Scientist: What is the target, and where does the binder sit?

Colleague: It is the phosphatase-like domain of a beta-lactamase hydrolase-like protein, and the site spans several helices and neighbouring loops. All structures and binding outcomes here are computed predictions, with nothing measured in an assay.

Scientist: The target sequence is MDIRKIDDSISVAPQIAIEDVAEIARLGFRTLVANRPDQEESGQPAMADIEAAAKEQGLDWVYMPVESGNITDQDVERFAPMIRDAEKPVLAFCRSGTRCTVLWALSSARDHQPEEILSRARNAGYDITGLIPRLMQQAGKR

The starting minibinder, 76 residues long, is QREEEEEEERLKRLFKLFMDFLKRKYRKHKKENPKKAKEFYKRVIEEVKKLRENDMSYYDFFKDMYHIVDEIIFEQ

The two are predicted to dock like this:
């Protein structure tokens, strides 16, 4: 299991296994978020099975899939309040963790400068430098 | 004045980071699909020319680049 910490409130990960959920709970996570569509790839664990494991461990479960290569402003608008209101710390996963990181970055742009967002993502292992144009637009201009 | 100068310096740093990122992606894409890489970077070069000629601000440059990033990021 490959957990990539962005900050004290949220970490991201590649696709988790059903068996990882008990350790996720033991590590102190309170909310598990799936940003990957069910059945996106052959051999992918069913989201229903991950959900059942999360509920057994007392984790809040959120299923908010986004399409790779098509994270819309509407997706960001849905993600932002969900993360704001979720019990922390949150673990979000998709295939590689990239979609989760992009959603976090774009939803954080009103609260943080692009440089800080890029730095936190990089420390978690994600180079989202190509997102600078969208980060600037989401910041609401100075 | 001072805030405007600090903002301009921040925008220059972000621009340099973004251009360095695009250069790295161009080198990778050029090996994989030279025609697509050329078409992509032709658009970028046209925008950079406008910036250098003072026909647009850094904000305008990033606004024009807005949609280009989704394809690039998810290839990682």
């Amino acid at each position: 299991m490959d957990i990539r910490k962005i900050d004290d409130s949220i970490s991201v990960a590649p696709q988790i296994a059903i068996e990882d959920v008990a350790e996720i709970a033991r590590l102190g996570f309170r909310t598990l978020v799936a940003n990957r569509p069910d059945q996106e790839e052959s051999g992918q664990p069913a989201m229903a099975d991950i959900e059942a494991a999360a509920k057994e461990q007392g984790l809040d479960w959120v299923y908010m899939p986004v399409e790779s290569g098509n994270i819309t402003d509407q997706d960001v608008e849905r993600f932002a309040p969900m993360i704001r209101d979720a019990e922390k710390p949150v673990l979000a996963f998709c295939r590689s963790g990239t979609r989760c990181t992009v959603l976090w970055a774009l939803s954080s742009a009103r609260d943080h400068q692009p440089e800080e967002i890029l730095s936190r993502a990089r420390n978690a292992g994600y180079d989202i430098t190509g997102l600078i144009p969208r980060l600037m637009q989401q910041a609401g201009k100075r | 004045q001072r805030e405007e100068e600090e903002e301009e310096e921040r925008l220059k740093r972000l621009f340099k980071l973004f251009m360095d990122f695009l250069k790295r992606k161009y080198r990778k894409h050029k090996k994989e699909n030279p025609k697509k890489a050329k078409e992509f970077y032709k658009r970028v070069i046209e925008e950079v020319k406008k910036l250098r000629e003072n026909d647009m601000s850094y904000y305008d440059f990033f606004k024009d680049m807005y949609h280009i990033v989704d394809e690039i990021i998810f290839e990682q």

How do they meet?

Colleague: The binder's Leu14, Phe18 and Phe21 in helix 1, Phe62 in helix 3, and Val69 and Ile73 in helix 4 cover the target's Thr129 to Met136, flanked by salt bridges. Residues numbered above 76 are always the target's, and I'll say when a lower one is. Each candidate is compared with its parent, the best design so far.

Scientist: What does F21I+R24K+Y66F do?

Colleague: It ranks lower. Ile21 keeps Thr129 but loses Gly130, Lys24 drops the salt bridge to Asp127, and Phe66, lacking a hydroxyl, loses the hydrogen bond to target Asp73. Any of these could contribute.

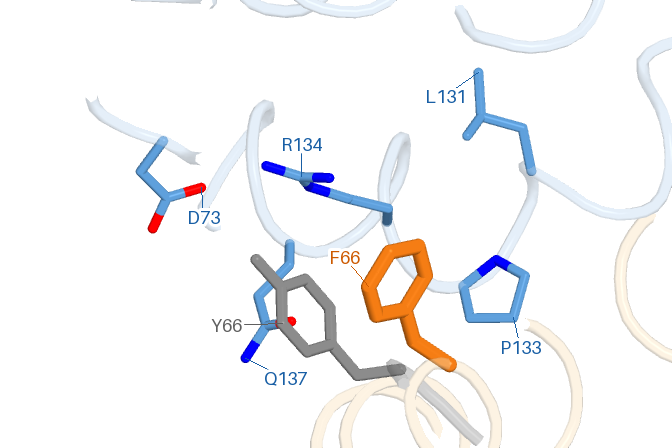
Y66F beside target Asp73, Arg134 and Gln137, with the old side chain gray, the new one orange and target residues blue. Here and below, any dashes link polar atoms that lie close in one sampled model; some don't hold up in repeat predictions, and the text doesn't count them.

Scientist: And R10L+Q76S?

Colleague: The ranking hardly moves. Leu10 in helix 1 trades a salt bridge with Glu115 for packing against it, suggesting that this charge pair is dispensable. The terminal Ser76 only grazes Arg95.

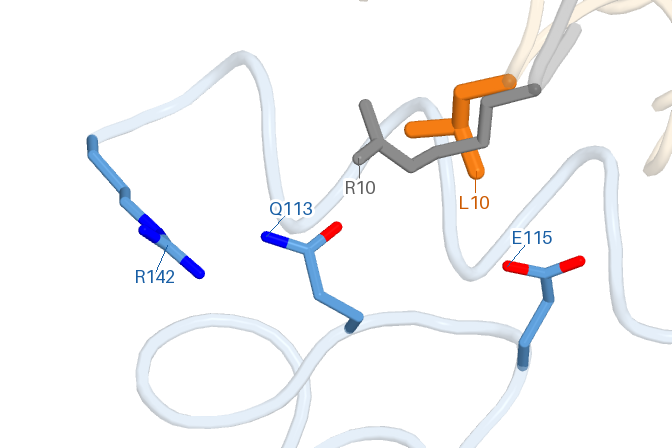
R10L near target Gln113 and Glu115.

Scientist: How does F18H+R24Y fare?

Colleague: It ranks far lower, and the binder cannot be placed reliably. The parent's Phe18 covers Gly130, Ile132 and Pro133. Polar histidine may suit that nonpolar patch poorly, while tyrosine cannot replace Arg24's charge opposite Asp127.

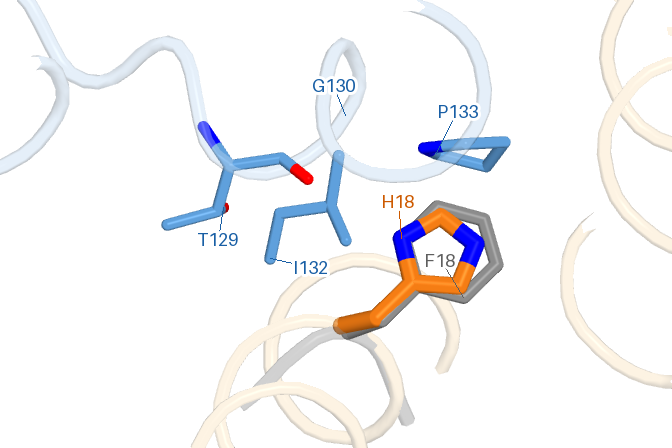
F18H beside target Gly130, Ile132 and Pro133.

Scientist: What about R13A+F21I+R24L?

Colleague: It is predicted to diminish binding. Helix 1 gives up Arg13's salt bridge to Glu115 and Arg24's to Asp127, and Ile21 only brushes Thr129 and Gly130, where the ring lay. Lost charge and lost packing cannot be separated here.

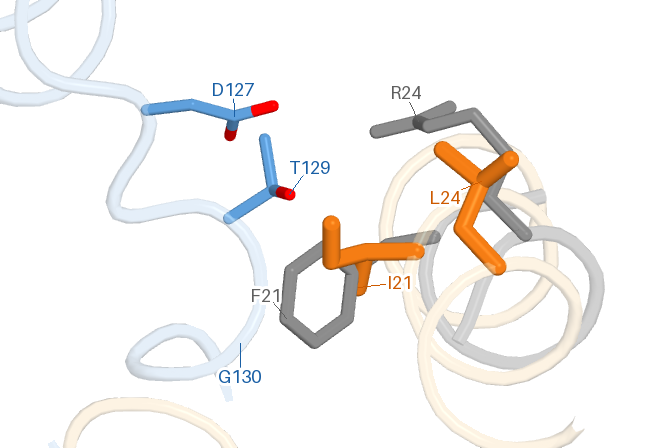
F21I+R24L near target Asp127, Thr129 and Gly130.

Scientist: And R10Y+R13N+L14D?

Colleague: Predicted binding drops sharply, with no dependable pose. Both arginines facing Glu115 disappear, and Leu14, which rests against Pro114, Glu115 and Ile132, becomes an acid. Repulsion from Glu115 and the cost of burying a charge are plausible causes.

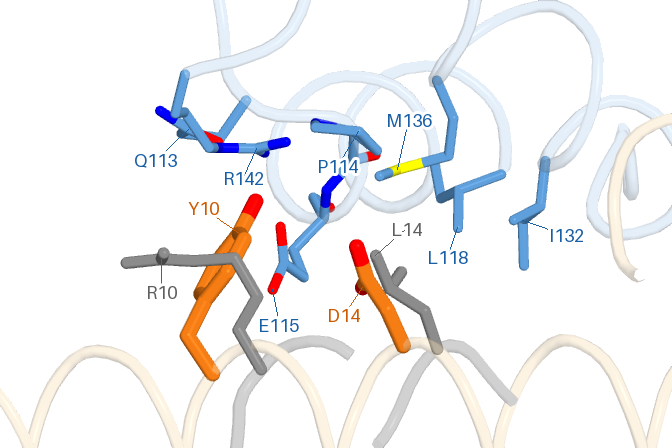
R10Y+L14D laid onto the parent's pose, near target Pro114, Glu115 and Ile132.

Scientist: What happens with F21L+M65Y?

Colleague: This candidate ranks far lower, its placement uncertain. Leucine removes the ring over Thr129 and Gly130, while tyrosine may fit against Pro133 less easily than the flexible loop residue Met65.

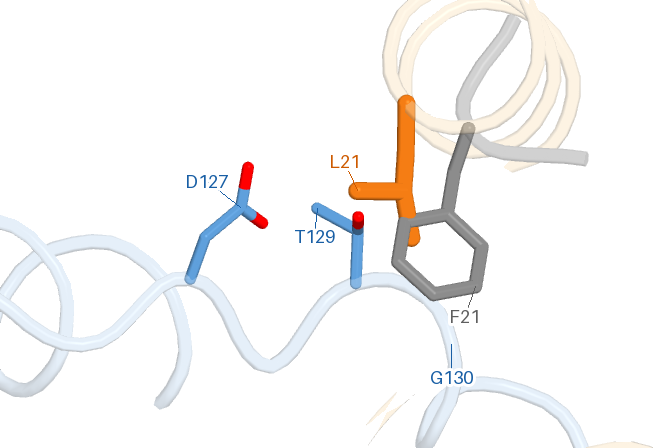
F21L beside target Thr129 and Gly130.

Scientist: How about L11F+F74Q?

Colleague: It ranks lower. Phe11 in helix 1 packs more fully on Met136, but Gln74 in helix 4 leaves Phe74's patch on target Ser68, Gly69, Ile71, Thr98 and Arg99. Nearby, Asp70 loses its salt bridge to Arg134 and Ile73 loses Leu131, suggesting that the helix loosens.

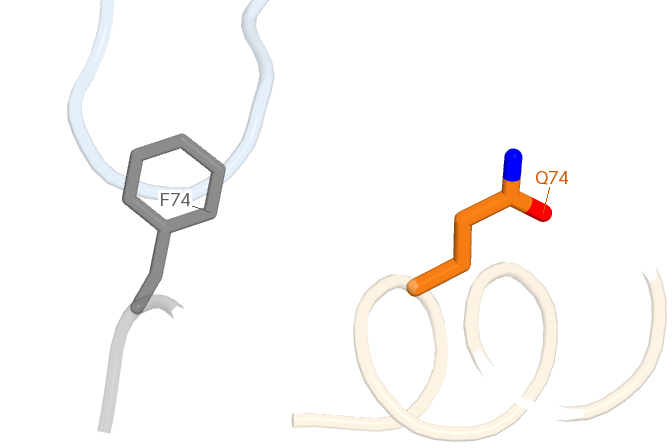
F74Q with the parent laid onto the new pose and no target residue close enough to draw.

Scientist: And R10F+F62W+D70S?

Colleague: It is predicted to diminish binding greatly, and no trustworthy pose emerges. The substitutions remove charges paired with Glu115 and Arg134, and tryptophan may be too bulky for Phe62's place against Ile132, Pro133 and Met136.

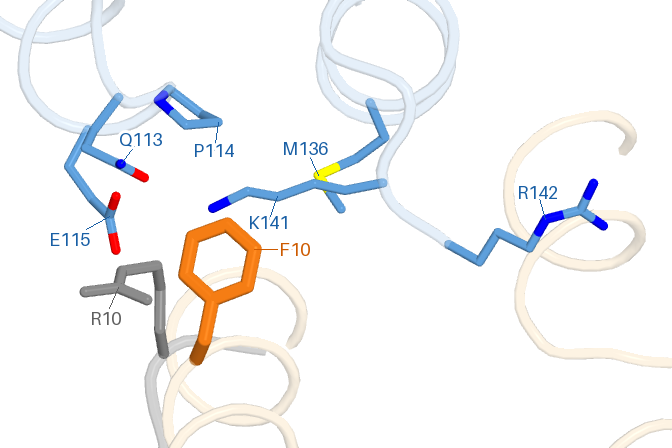
R10F near target Gln113, Pro114 and Glu115.

Scientist: What does E7F+F21V give?

Colleague: A much lower rank, again without a reliable pose. Glu7 in helix 1 has no steady target partner, so I suspect that valine covers Thr129 and Gly130 poorly, though Phe7 could also contribute.

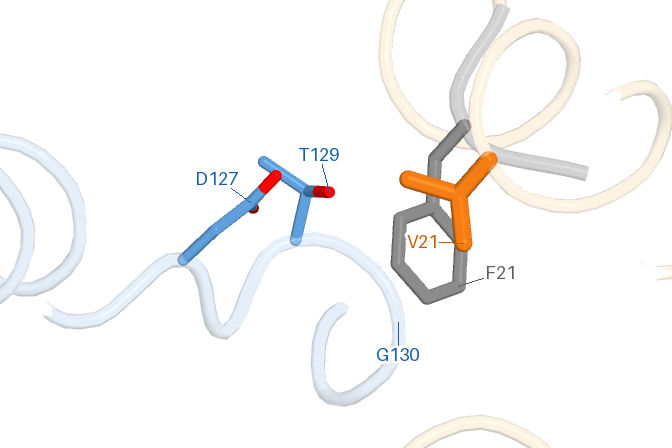
F21V beside target Thr129 and Gly130.

Scientist: And Y59L+V69A?

Colleague: It ranks about level. Leu59 in helix 3 only skims Met136, where tyrosine packed, and Ala69 keeps Arg134 while losing Gly130, Leu131 and Pro133. Neither position seems to need its full bulk.

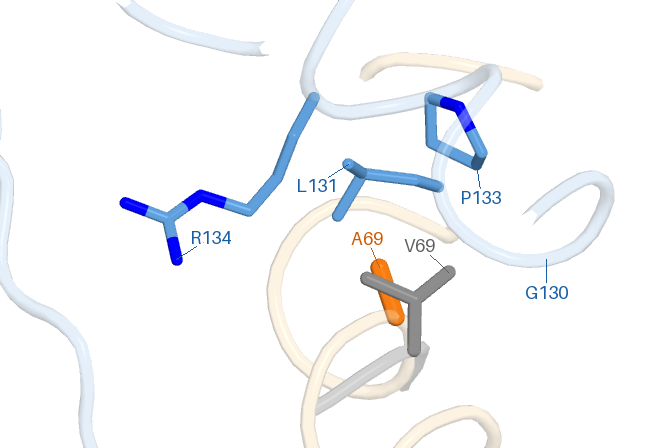
V69A near target Gly130, Leu131, Pro133 and Arg134.

Scientist: What about Y66E+F74V?

Colleague: It is predicted to boost binding and becomes the parent. In the loop, Glu66 loses the hydrogen bond to target Asp73 but stays against Arg134 and Gln137. Its charge may suit Arg134, although no salt bridge appears. Val74 gives up the ring's contacts, as Gln74 does, so that loss alone cannot explain both outcomes.

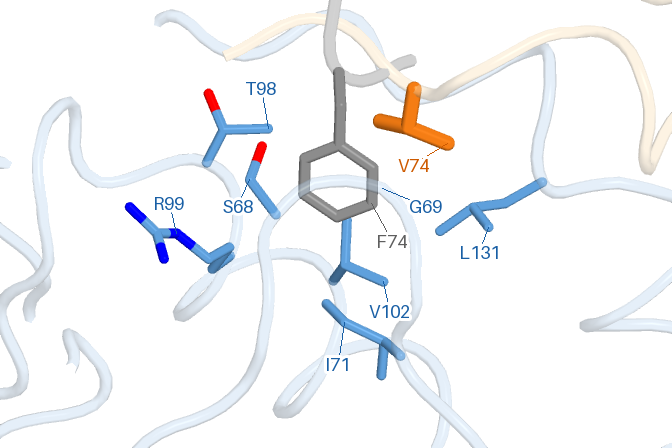
F74V near target Ser68, Gly69, Thr98 and Arg99.

Scientist: How does F21W+E75I do?

Colleague: Predicted binding is essentially unchanged, so the parent stays. Trp21 covers Thr129 and Gly130 as phenylalanine does, consistent with a flat ring suiting the backbone exposed at glycine. Position 75, in the tail, has no steady contact either way.

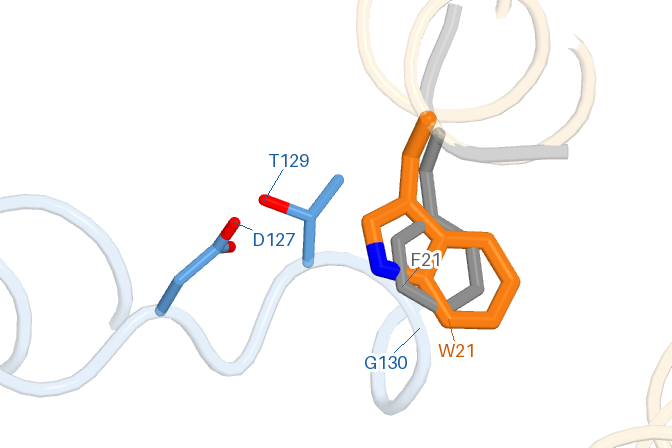
F21W beside target Thr129 and Gly130.

Scientist: And L17K+Y59H?

Colleague: It ranks about the same. Position 17 in helix 1 remains marginal, and His59 only grazes Met136. Arg10 takes over the Glu115 salt bridge from Arg13, so the two may be interchangeable.

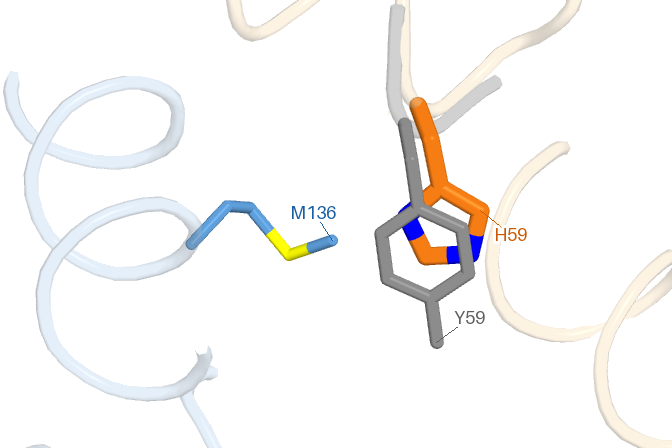
Y59H beside target Met136.

Scientist: What happens with F18L+F21W?

Colleague: The rank holds steady. Leu18 keeps Pro133 but loses Gly130 and Ile132, while Trp21 preserves the ring's packing. A smaller hydrophobic residue seems tolerable at 18, at least beside tryptophan.

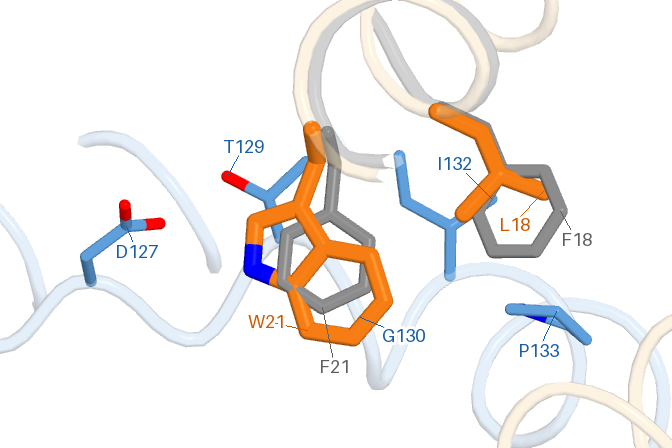
F18L+F21W near target Thr129, Gly130, Ile132 and Pro133.

Scientist: And F21W+H67P+E75I?

Colleague: It ranks higher, and all three substitutions carry forward. Trp21 keeps the same partners, and neither Pro67 nor Ile75 steadily touches the target. Since F21W+E75I alone is neutral, H67P makes the difference in this background. Proline may stiffen the loop before helix 4, where Glu66 moves from Gln137 to Pro133.

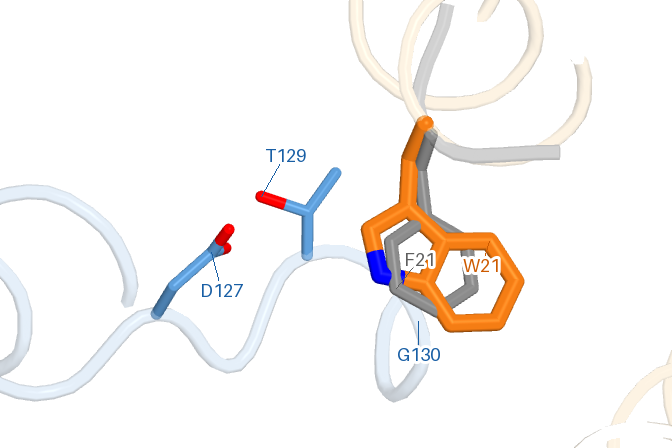
F21W near target Asp127, Thr129 and Gly130.

Scientist: How about F18M+K63L?

Colleague: It ranks far lower. Yet Met18 still lies against Ile132 and Pro133, and Leu63 in helix 3 meets Gln137 as lysine does. The contacts do not explain the drop.

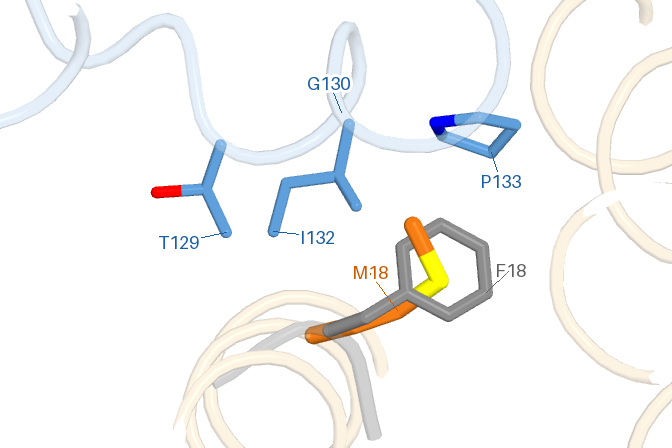
F18M beside target Ile132 and Pro133.

Scientist: What does K42R+E66P do?

Colleague: It is predicted to boost binding, making it the new parent. Arg42 in helix 2 makes no steady target contact, and Pro66 lets go of Pro133. The pose shifts, however: Phe62 gains a backbone hydrogen bond to Gln137, and Arg10 replaces Arg13 at Glu115. A second proline may reshape the loop, though neither substitution appears alone.

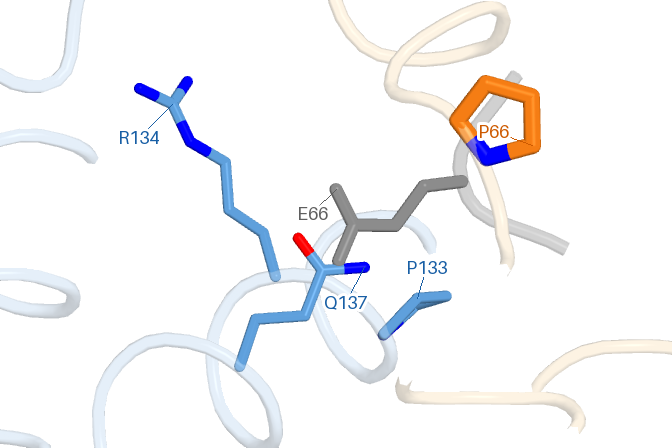
E66P near target Pro133, Arg134 and Gln137.

Scientist: And V69N+E71R?

Colleague: It ranks lower. In helix 4, Asn69 now touches target Gly69, and Arg71 adds a hydrogen bond to target Ser68. But Asp70 loses its salt bridge to Arg134, and Gln76 its hydrogen bond to Asp127's backbone. The new contacts may pull the helix from more useful ones.

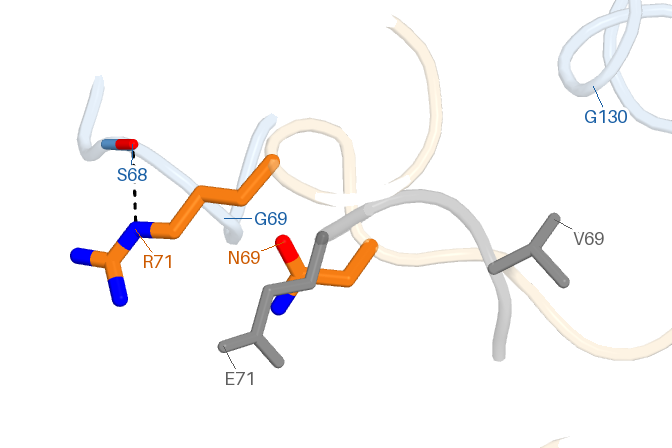
V69N+E71R near target Ser68, Gly69 and Gly130.

Scientist: Which design ranks highest overall?

Colleague: The one carrying F21W+K42R+Y66P+H67P+F74V+E75I, which ranks far above the start and has a confidently predicted interface. Its sequence is QREEEEEEERLKRLFKLFMDWLKRKYRKHKKENPKKAKEFYRRVIEEVKKLRENDMSYYDFFKDMPPIVDEIIVIQ

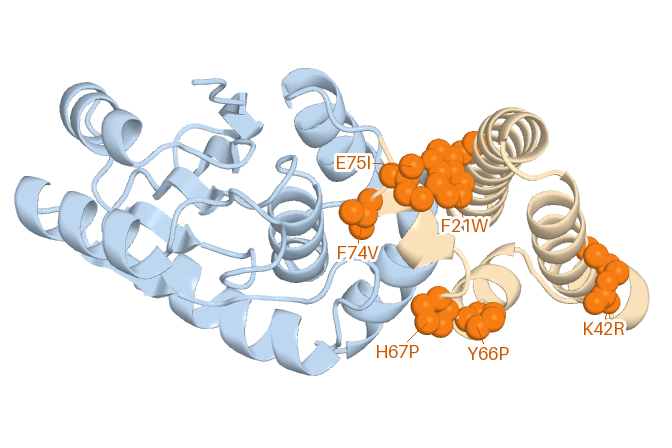
The final complex, with the target pale blue, the binder pale orange and side chains that differ from the start as orange spheres.

Scientist: So what does this target want from a binder?

Colleague: The predictions favor hydrophobic cover from Thr129 to Met136, supplied by the binder's Leu14, Phe18, Phe62 and Ile73, with phenylalanine or tryptophan at 21 over Thr129 and Gly130. Around that core they favor complementary charges: arginine at 10 or 13 for Glu115, Arg24 for Asp127, and Asp70 for Arg134. They also favor prolines at 66 and 67, perhaps for loop shape, while 59 and 74 need no ring.

The substitutions to avoid are less certain because they come in groups. Every candidate with an aliphatic residue at 21 ranks lower, as does every one that replaces Arg24 or breaks Asp70's salt bridge. Aspartate at 14, histidine or methionine at 18, and tryptophan at 62 appear only in candidates predicted to bind much more weakly.